# Editing a nanobody against an anti-sigma factor antagonist

The target was an anti-sigma factor antagonist from Pseudonocardiaceae: MSTQDPITGGGTTQPSKLLTVDVQPHPRGIPLMRVLGDVDLATAPVFQRAVQEQVAQRKRFVVDMDGVDFLSSAGLAVLVDLRQQMEDQSLKWAVVAARQTVTRPLEITGLLTVLPIFDTVPAALDAVTG

The starting nanobody, numbered sequentially along the chain: QVQLQESGGGLVQAGGSLRLSCTYSGQTFDIFYMGWFRQAPGKERETVATIRLLLDRTQYADAVKGRFTISRDNAKDTVYLEMNSLKPEDTAVYYCASIGLTRGIDSTTNWGQGTQVTVSS

Nothing here was measured experimentally; both the structures and the effects on binding were computational predictions.

## Candidate 1: F32L/R57I

The binder's F32, in CDR1, lay against target I108 and T109, while R57 in CDR2 had no steady partner. With F32L/R57I, the nanobody was predicted to rank above the start as a binder, and it became the working design.

L32 kept the ring's contacts and added target S73, and I57 settled on target G110. The pose shifted: binder R52 gained a hydrogen bond to the backbone of target I108, Y33 leaned on that same residue, and F29 took over from D30 the backbone hydrogen bond to target S73. Binder L101 left target S72 and T109. Aliphatic side chains may have seated the loops better, though neither edit was tested alone.

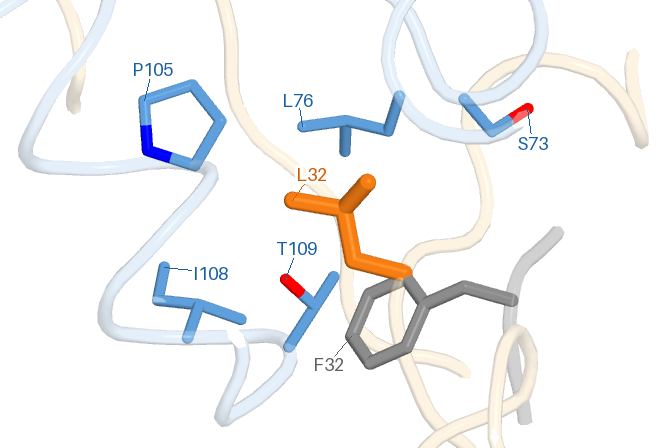
F32L beside target S73, I108 and T109, with the old side chain gray, the new one orange and target residues blue. Throughout, dashed lines are the polar contacts of just the one model drawn; the text goes by what most predictions agree on, which may be fewer bonds.

## Candidate 2: L32F/L101P/R103L

Binder L32 touched target S73, I108 and T109. In CDR3, L101 rested on target R104, P105 and I108, while R103 formed a salt bridge with target D38 and lay against F70. Compared with the working design, this candidate showed a large loss of predicted affinity.

No reliable pose emerged. Phenylalanine at 32 had been accommodated at the start, so suspicion fell mainly on proline constraining CDR3 and on the lost positive charge.

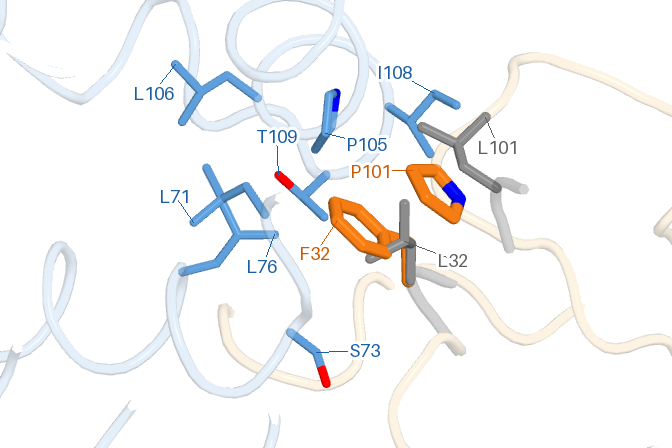
L32F/L101P overlaid on the earlier pose, near target S73, P105, I108 and T109.

## Candidate 3: D30Y/L101M

Binder D30 only grazed target S73, whereas L101 sat on the target helix at R104, P105 and I108. D30Y/L101M produced looser modelled binding than the working design.

The complex was too uncertain to read new contacts from. Tyrosine may have crowded the interface edge, or flexible methionine may have fitted the helix less well than leucine.

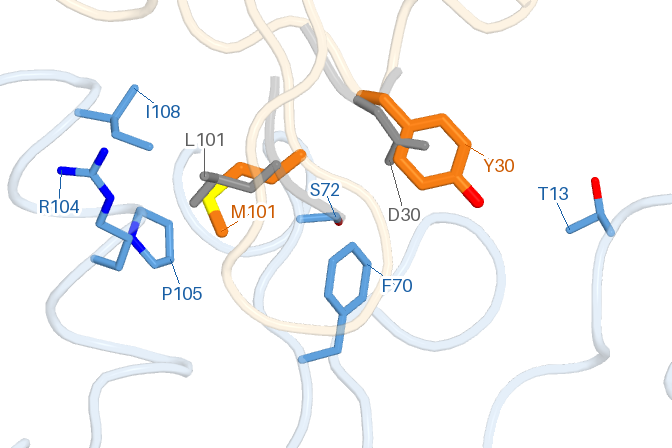
D30Y/L101M with target F70, S72, R104, P105 and I108.

## Candidate 4: R52H/L55V

In CDR2, R52 hydrogen-bonded to the backbone of target I108 and touched T109, while L55 covered target V80, L111 and V114. Versus the working design, this variant was predicted to be much the weaker binder.

It could not be placed with confidence. Both replacements were shorter, so histidine perhaps missed the backbone carbonyl, and valine the hydrophobic patch.

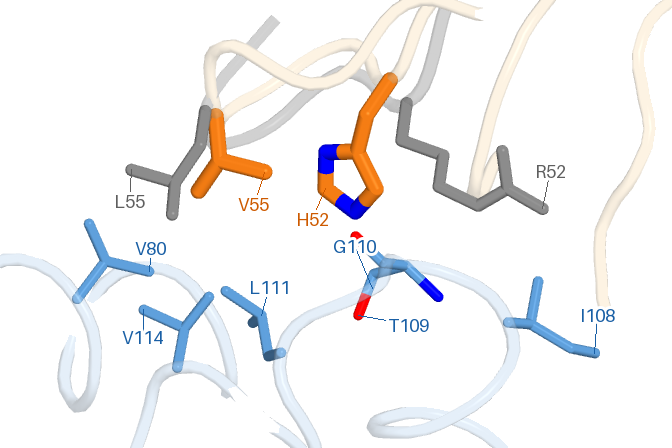
R52H/L55V superimposed on the earlier pose, with target V80, I108, T109, L111 and V114.

## Candidate 5: I105G/S107E

In CDR3, I105 contacted target Q100, and S107 just brushed target R104 and I108. I105G/S107E was expected to leave the nanobody better able to bind than the working design, and both edits were carried forward.

Binder E107 formed a salt bridge with target R104 and packed against I108. G105 only skimmed that arginine, and binder L54 lost touch with target T109. The new charge pair was a plausible source of the gain, although glycine's flexibility may also have helped the loop settle.

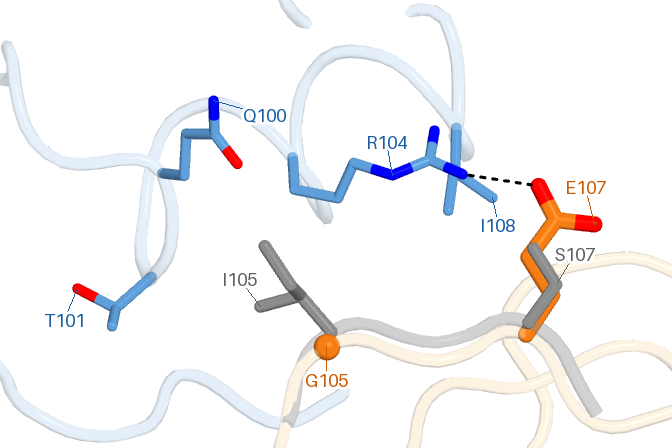
I105G/S107E beside target Q100, R104 and I108.

## Candidate 6: F29Y/L32I

In CDR1, F29 now leaned on target L41, and L32 nestled among target S73, P105, I108 and T109. With F29Y/L32I, the binder fell far below the working design in predicted binding.

There was no trustworthy pose to inspect. Both edits looked conservative, but an added hydroxyl can be costly to bury, and isoleucine's branch beside the backbone may have been the wrong shape for the site.

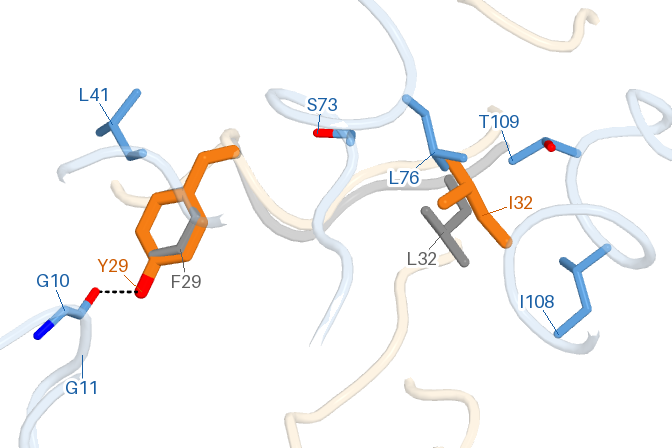
F29Y/L32I with target L41, S73, I108 and T109.

## Candidate 7: L55Y/R103P

Binder L55 occupied the patch of target V80, L111 and V114. R103 by now paired with target D38 and D40 while resting on F70. Relative to the working design, the binder carrying L55Y/R103P showed a steep drop in computed affinity.

Its placement was unresolved. Proline could not have supplied arginine's reach or charge, and tyrosine may have been too bulky for the leucine site.

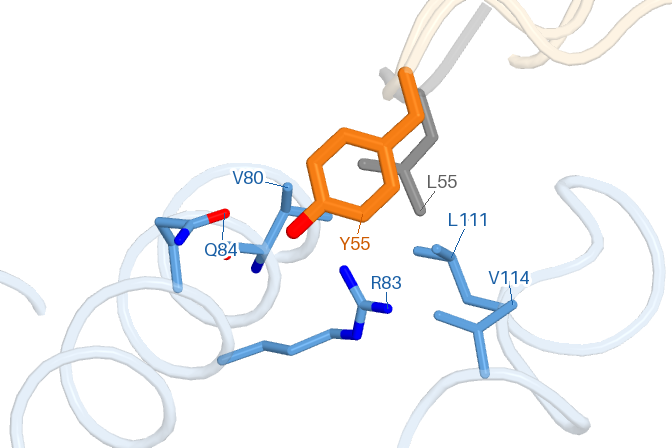
L55Y laid onto the earlier pose, near target V80, L111 and V114.

## Candidate 8: I31L/R52D/L54V

Binder I31, in CDR1, made a backbone hydrogen bond to target S73. In CDR2, R52 held the backbone of target I108, and L54 lay along the target helix at L76, A77 and V80. Together, the edits gave far looser predicted binding than the working design.

No dependable contacts could be assigned. A charged aspartate cannot donate a hydrogen bond to a carbonyl, and valine probably covered less of the helix. The part played by I31L remained unclear.

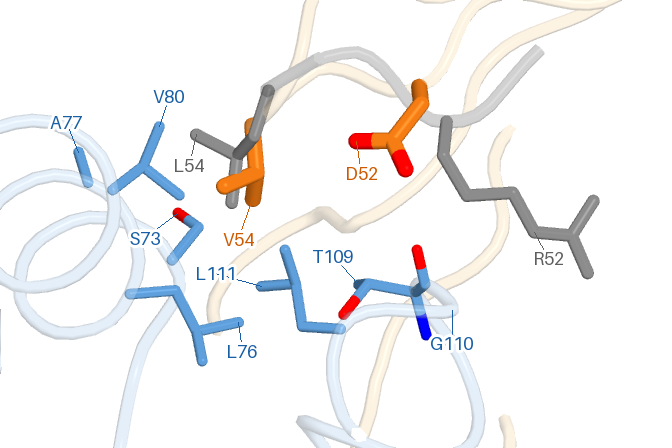
R52D/L54V beside target L76, A77, V80 and T109.

## Candidate 9: L55N/R103I

These edits replaced the binder leucine on target V80, L111 and V114 and the arginine facing target D38 and D40. Against the working design, L55N/R103I was modelled as a far weaker binder.

The pose was uncertain, but the chemistry suggested a mismatch at each site: a polar amide for a greasy patch, and a hydrocarbon for an acidic one.

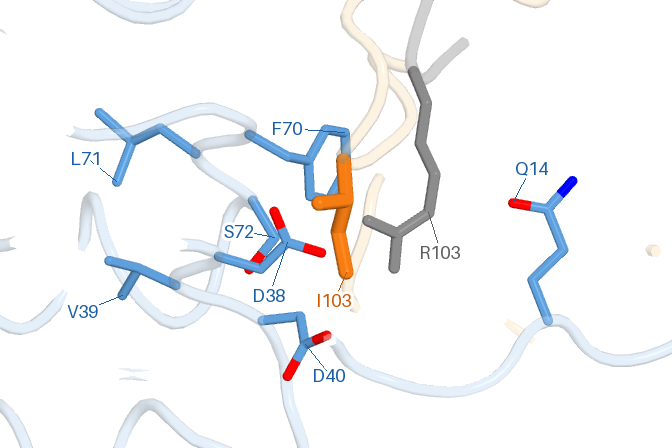
R103I set onto the earlier pose, with target D38, D40 and F70.

## Candidate 10: R52N/R103Y

Binder R52 reached target I108 and T109, and R103 spanned target D38, D40 and F70. R52N/R103Y was predicted to leave the nanobody much less able to bind than the working design.

No convincing complex resulted. Tyrosine might in principle have stacked on the target's phenylalanine but could not replace the salt bridges, and asparagine probably lacked the length for the original backbone bond.

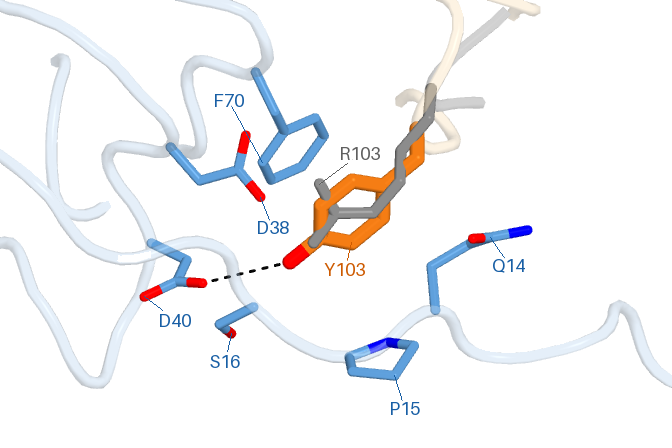
R103Y near target D38, D40 and F70.

## Candidate 11: L54M/R103V

Binder L54 packed against target L76, A77 and V80, while R103 engaged the target's aspartates and F70. With L54M/R103V, the predictions put the binder far below the working design.

Again the geometry was unreliable. Methionine at least stayed hydrophobic, making the lost arginine the likelier culprit, although R103 was never changed alone.

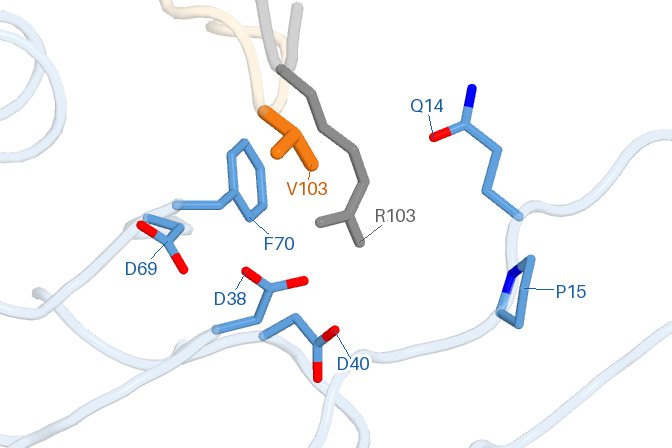
R103V overlaid on the earlier pose, beside target D38, D40 and F70.

## Candidate 12: R52S/T102L

Binder R52 bonded to the backbone of target I108 and lay on T109, whereas T102 in CDR3 scarcely met target F70. Compared with the working design, R52S/T102L showed a loss of predicted affinity.

Here the contacts were readable. S52 still touched target T109 and hydrogen-bonded to that residue's backbone instead, while L102 remained marginal at target F70. Serine seemed a partial substitute for arginine, and the leucine apparently added little packing in return.

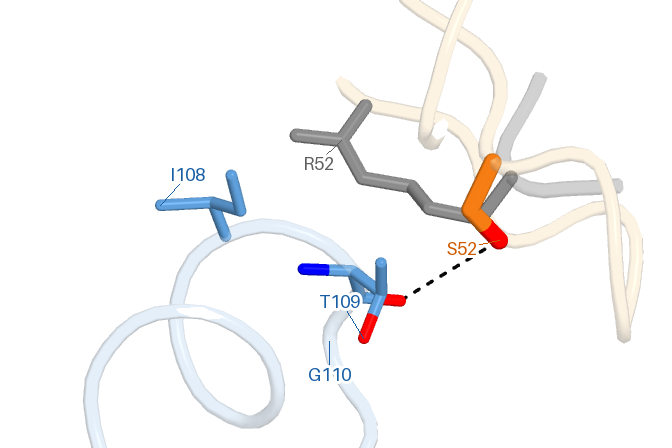
R52S with target I108, T109 and G110.

## Candidate 13: L54Y/L101E

Each binder leucine sat on a target helix, L54 at L76, A77 and V80, and L101 at R104, P105 and I108. L54Y/L101E produced much looser computed binding than the working design.

No pose was well supported. Despite the nearby target R104, glutamate may have brought charge onto a largely nonpolar surface, and tyrosine may have been oversized for the other helix.

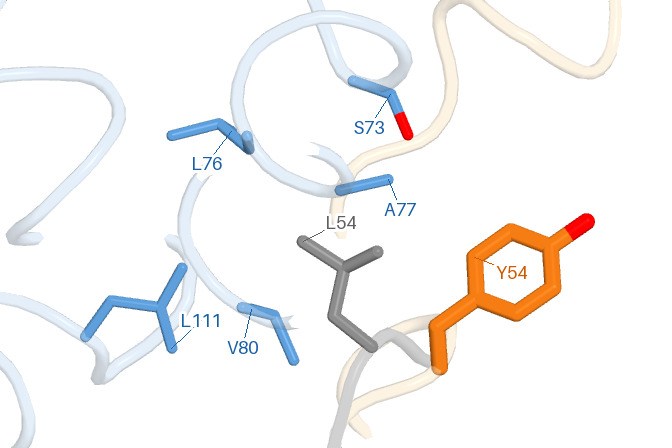
L54Y superimposed on the earlier pose, near target L76, A77 and V80.

## Candidate 14: F29L/L55P/E107L

Binder F29 touched target L41, L55 covered target V80, L111 and V114, and E107 paired with target R104. Versus the working design, this variant was expected to be by far the weaker binder.

Its contacts could not be established. Leucine at 107 removed the charge needed for the salt bridge, and proline may have distorted CDR2. Any effect of F29L could not be separated from these.

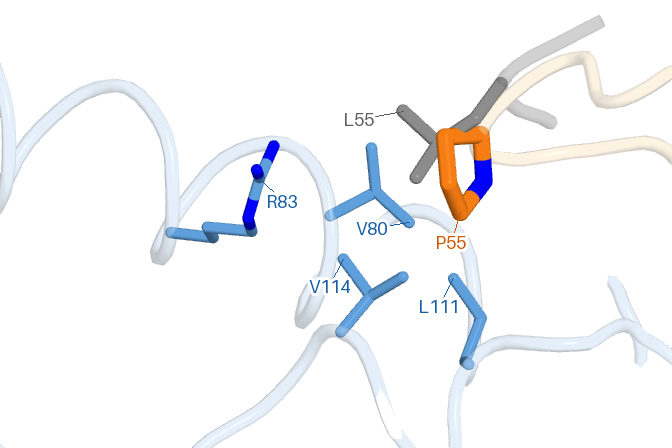
L55P laid onto the earlier pose, with target V80, L111 and V114.

## Candidate 15: F29N/L101W/G105L

Binder F29 rested on target L41 and L101 on target R104, P105 and I108, while G105 hardly reached target R104. The edits were computed to leave the nanobody far less able to bind than the working design.

The binding mode was left in doubt. Tryptophan could have overfilled the leucine site, asparagine given up aromatic packing, or the loss of glycine restricted CDR3.

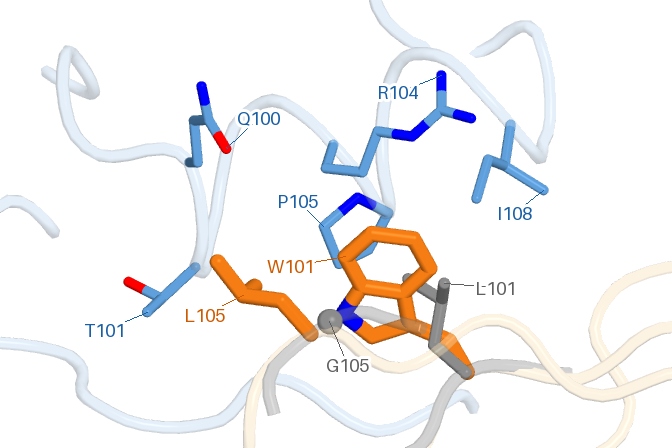
L101W/G105L beside target Q100, R104, P105 and I108.

## Candidate 16: D30N/Y33A/L53T

Binder Y33, in CDR1, lay against target I108, while D30 and the CDR2 residue L53 had no persistent contact. With D30N/Y33A/L53T, the binder was predicted to rank above the working design, and all three edits were kept.

The new side chains made only glancing contacts: N30 with target F70, A33 with target I108 and T53 with target T109. Binder F29 also left target L41. These contacts did not explain the gain.

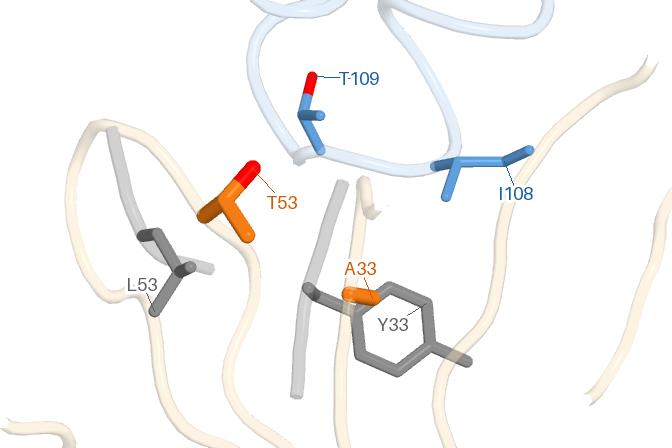
Y33A/L53T near target I108 and T109.

## Candidate 17: L54F/I57V

In CDR2, L54 met target L76, A77 and V80, and I57 sat on target G110. Relative to the working design, the binder carrying L54F/I57V showed lower predicted affinity.

F54 kept the leucine's partners and extended to target S73, T109 and L111, while V57 had no steady contact. Binder F29 gained a hydrogen bond between its backbone and that of target S73, and R52 reached target G110. Broader contact was therefore no guarantee of improvement. The ring may have fitted with strain, or the isoleucine's packing may have been worth more.

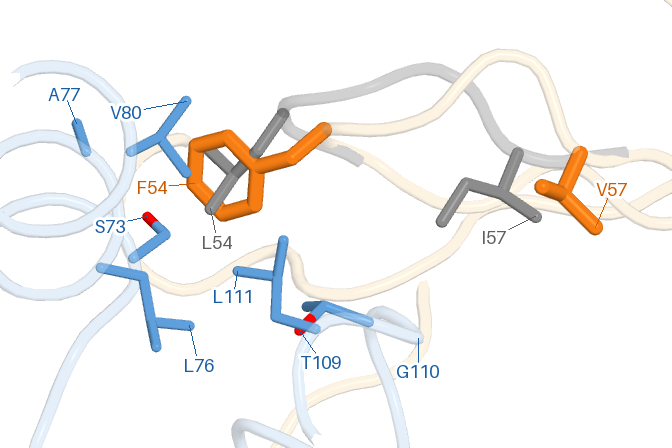
L54F/I57V with target L76, A77, V80, T109, G110 and L111.

## The final design and what the target wants

The best design was candidate 16, which carried D30N/F32L/Y33A/L53T/R57I/I105G/S107E and was predicted to bind far better than the start, with a confidently modelled interface.

Its sequence: QVQLQESGGGLVQAGGSLRLSCTYSGQTFNILAMGWFRQAPGKERETVATIRTLLDITQYADAVKGRFTISRDNAKDTVYLEMNSLKPEDTAVYYCASIGLTRGGDETTNWGQGTQVTVSS

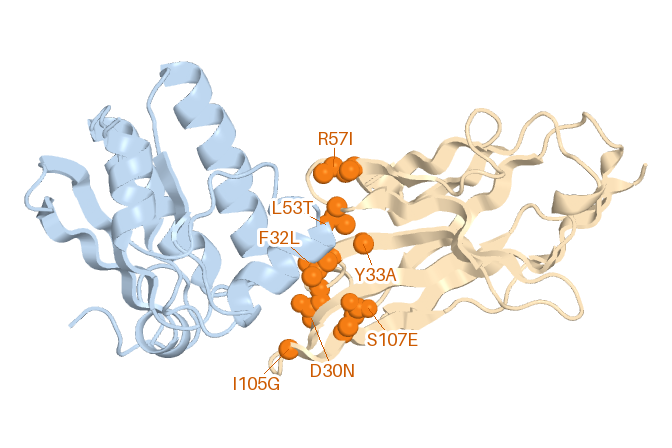
The whole final complex, with the target pale blue, the binder pale orange and side chains that differ from the start as orange spheres.

The predictions favored medium-sized aliphatic side chains across the target's hydrophobic face. In the final model, binder L32 sat on target S73, P105, I108 and T109, and L101 on target R104, P105 and I108. From CDR2, L54 covered target L76, A77 and V80, L55 met target L111 and V114, and I57 lay on target G110.

Around that core they favored complementary charges, with binder R103 bridging to target D38 and D40 while lying on F70, and binder E107 pairing with target R104. Arginine was also preferred at binder position 52, although in the final model it only packed against target T109. Binder F29 contributed a backbone hydrogen bond to target S73. Small or neutral polar residues were accommodated at binder positions 30, 33, 53 and 105.

The predictions disfavored candidates that removed those charged side chains or exchanged the core leucines for aromatic, polar, proline or even similar hydrophobic residues. Because every candidate combined edits, these preferences were inferred from combinations, and no single substitution was shown to be responsible.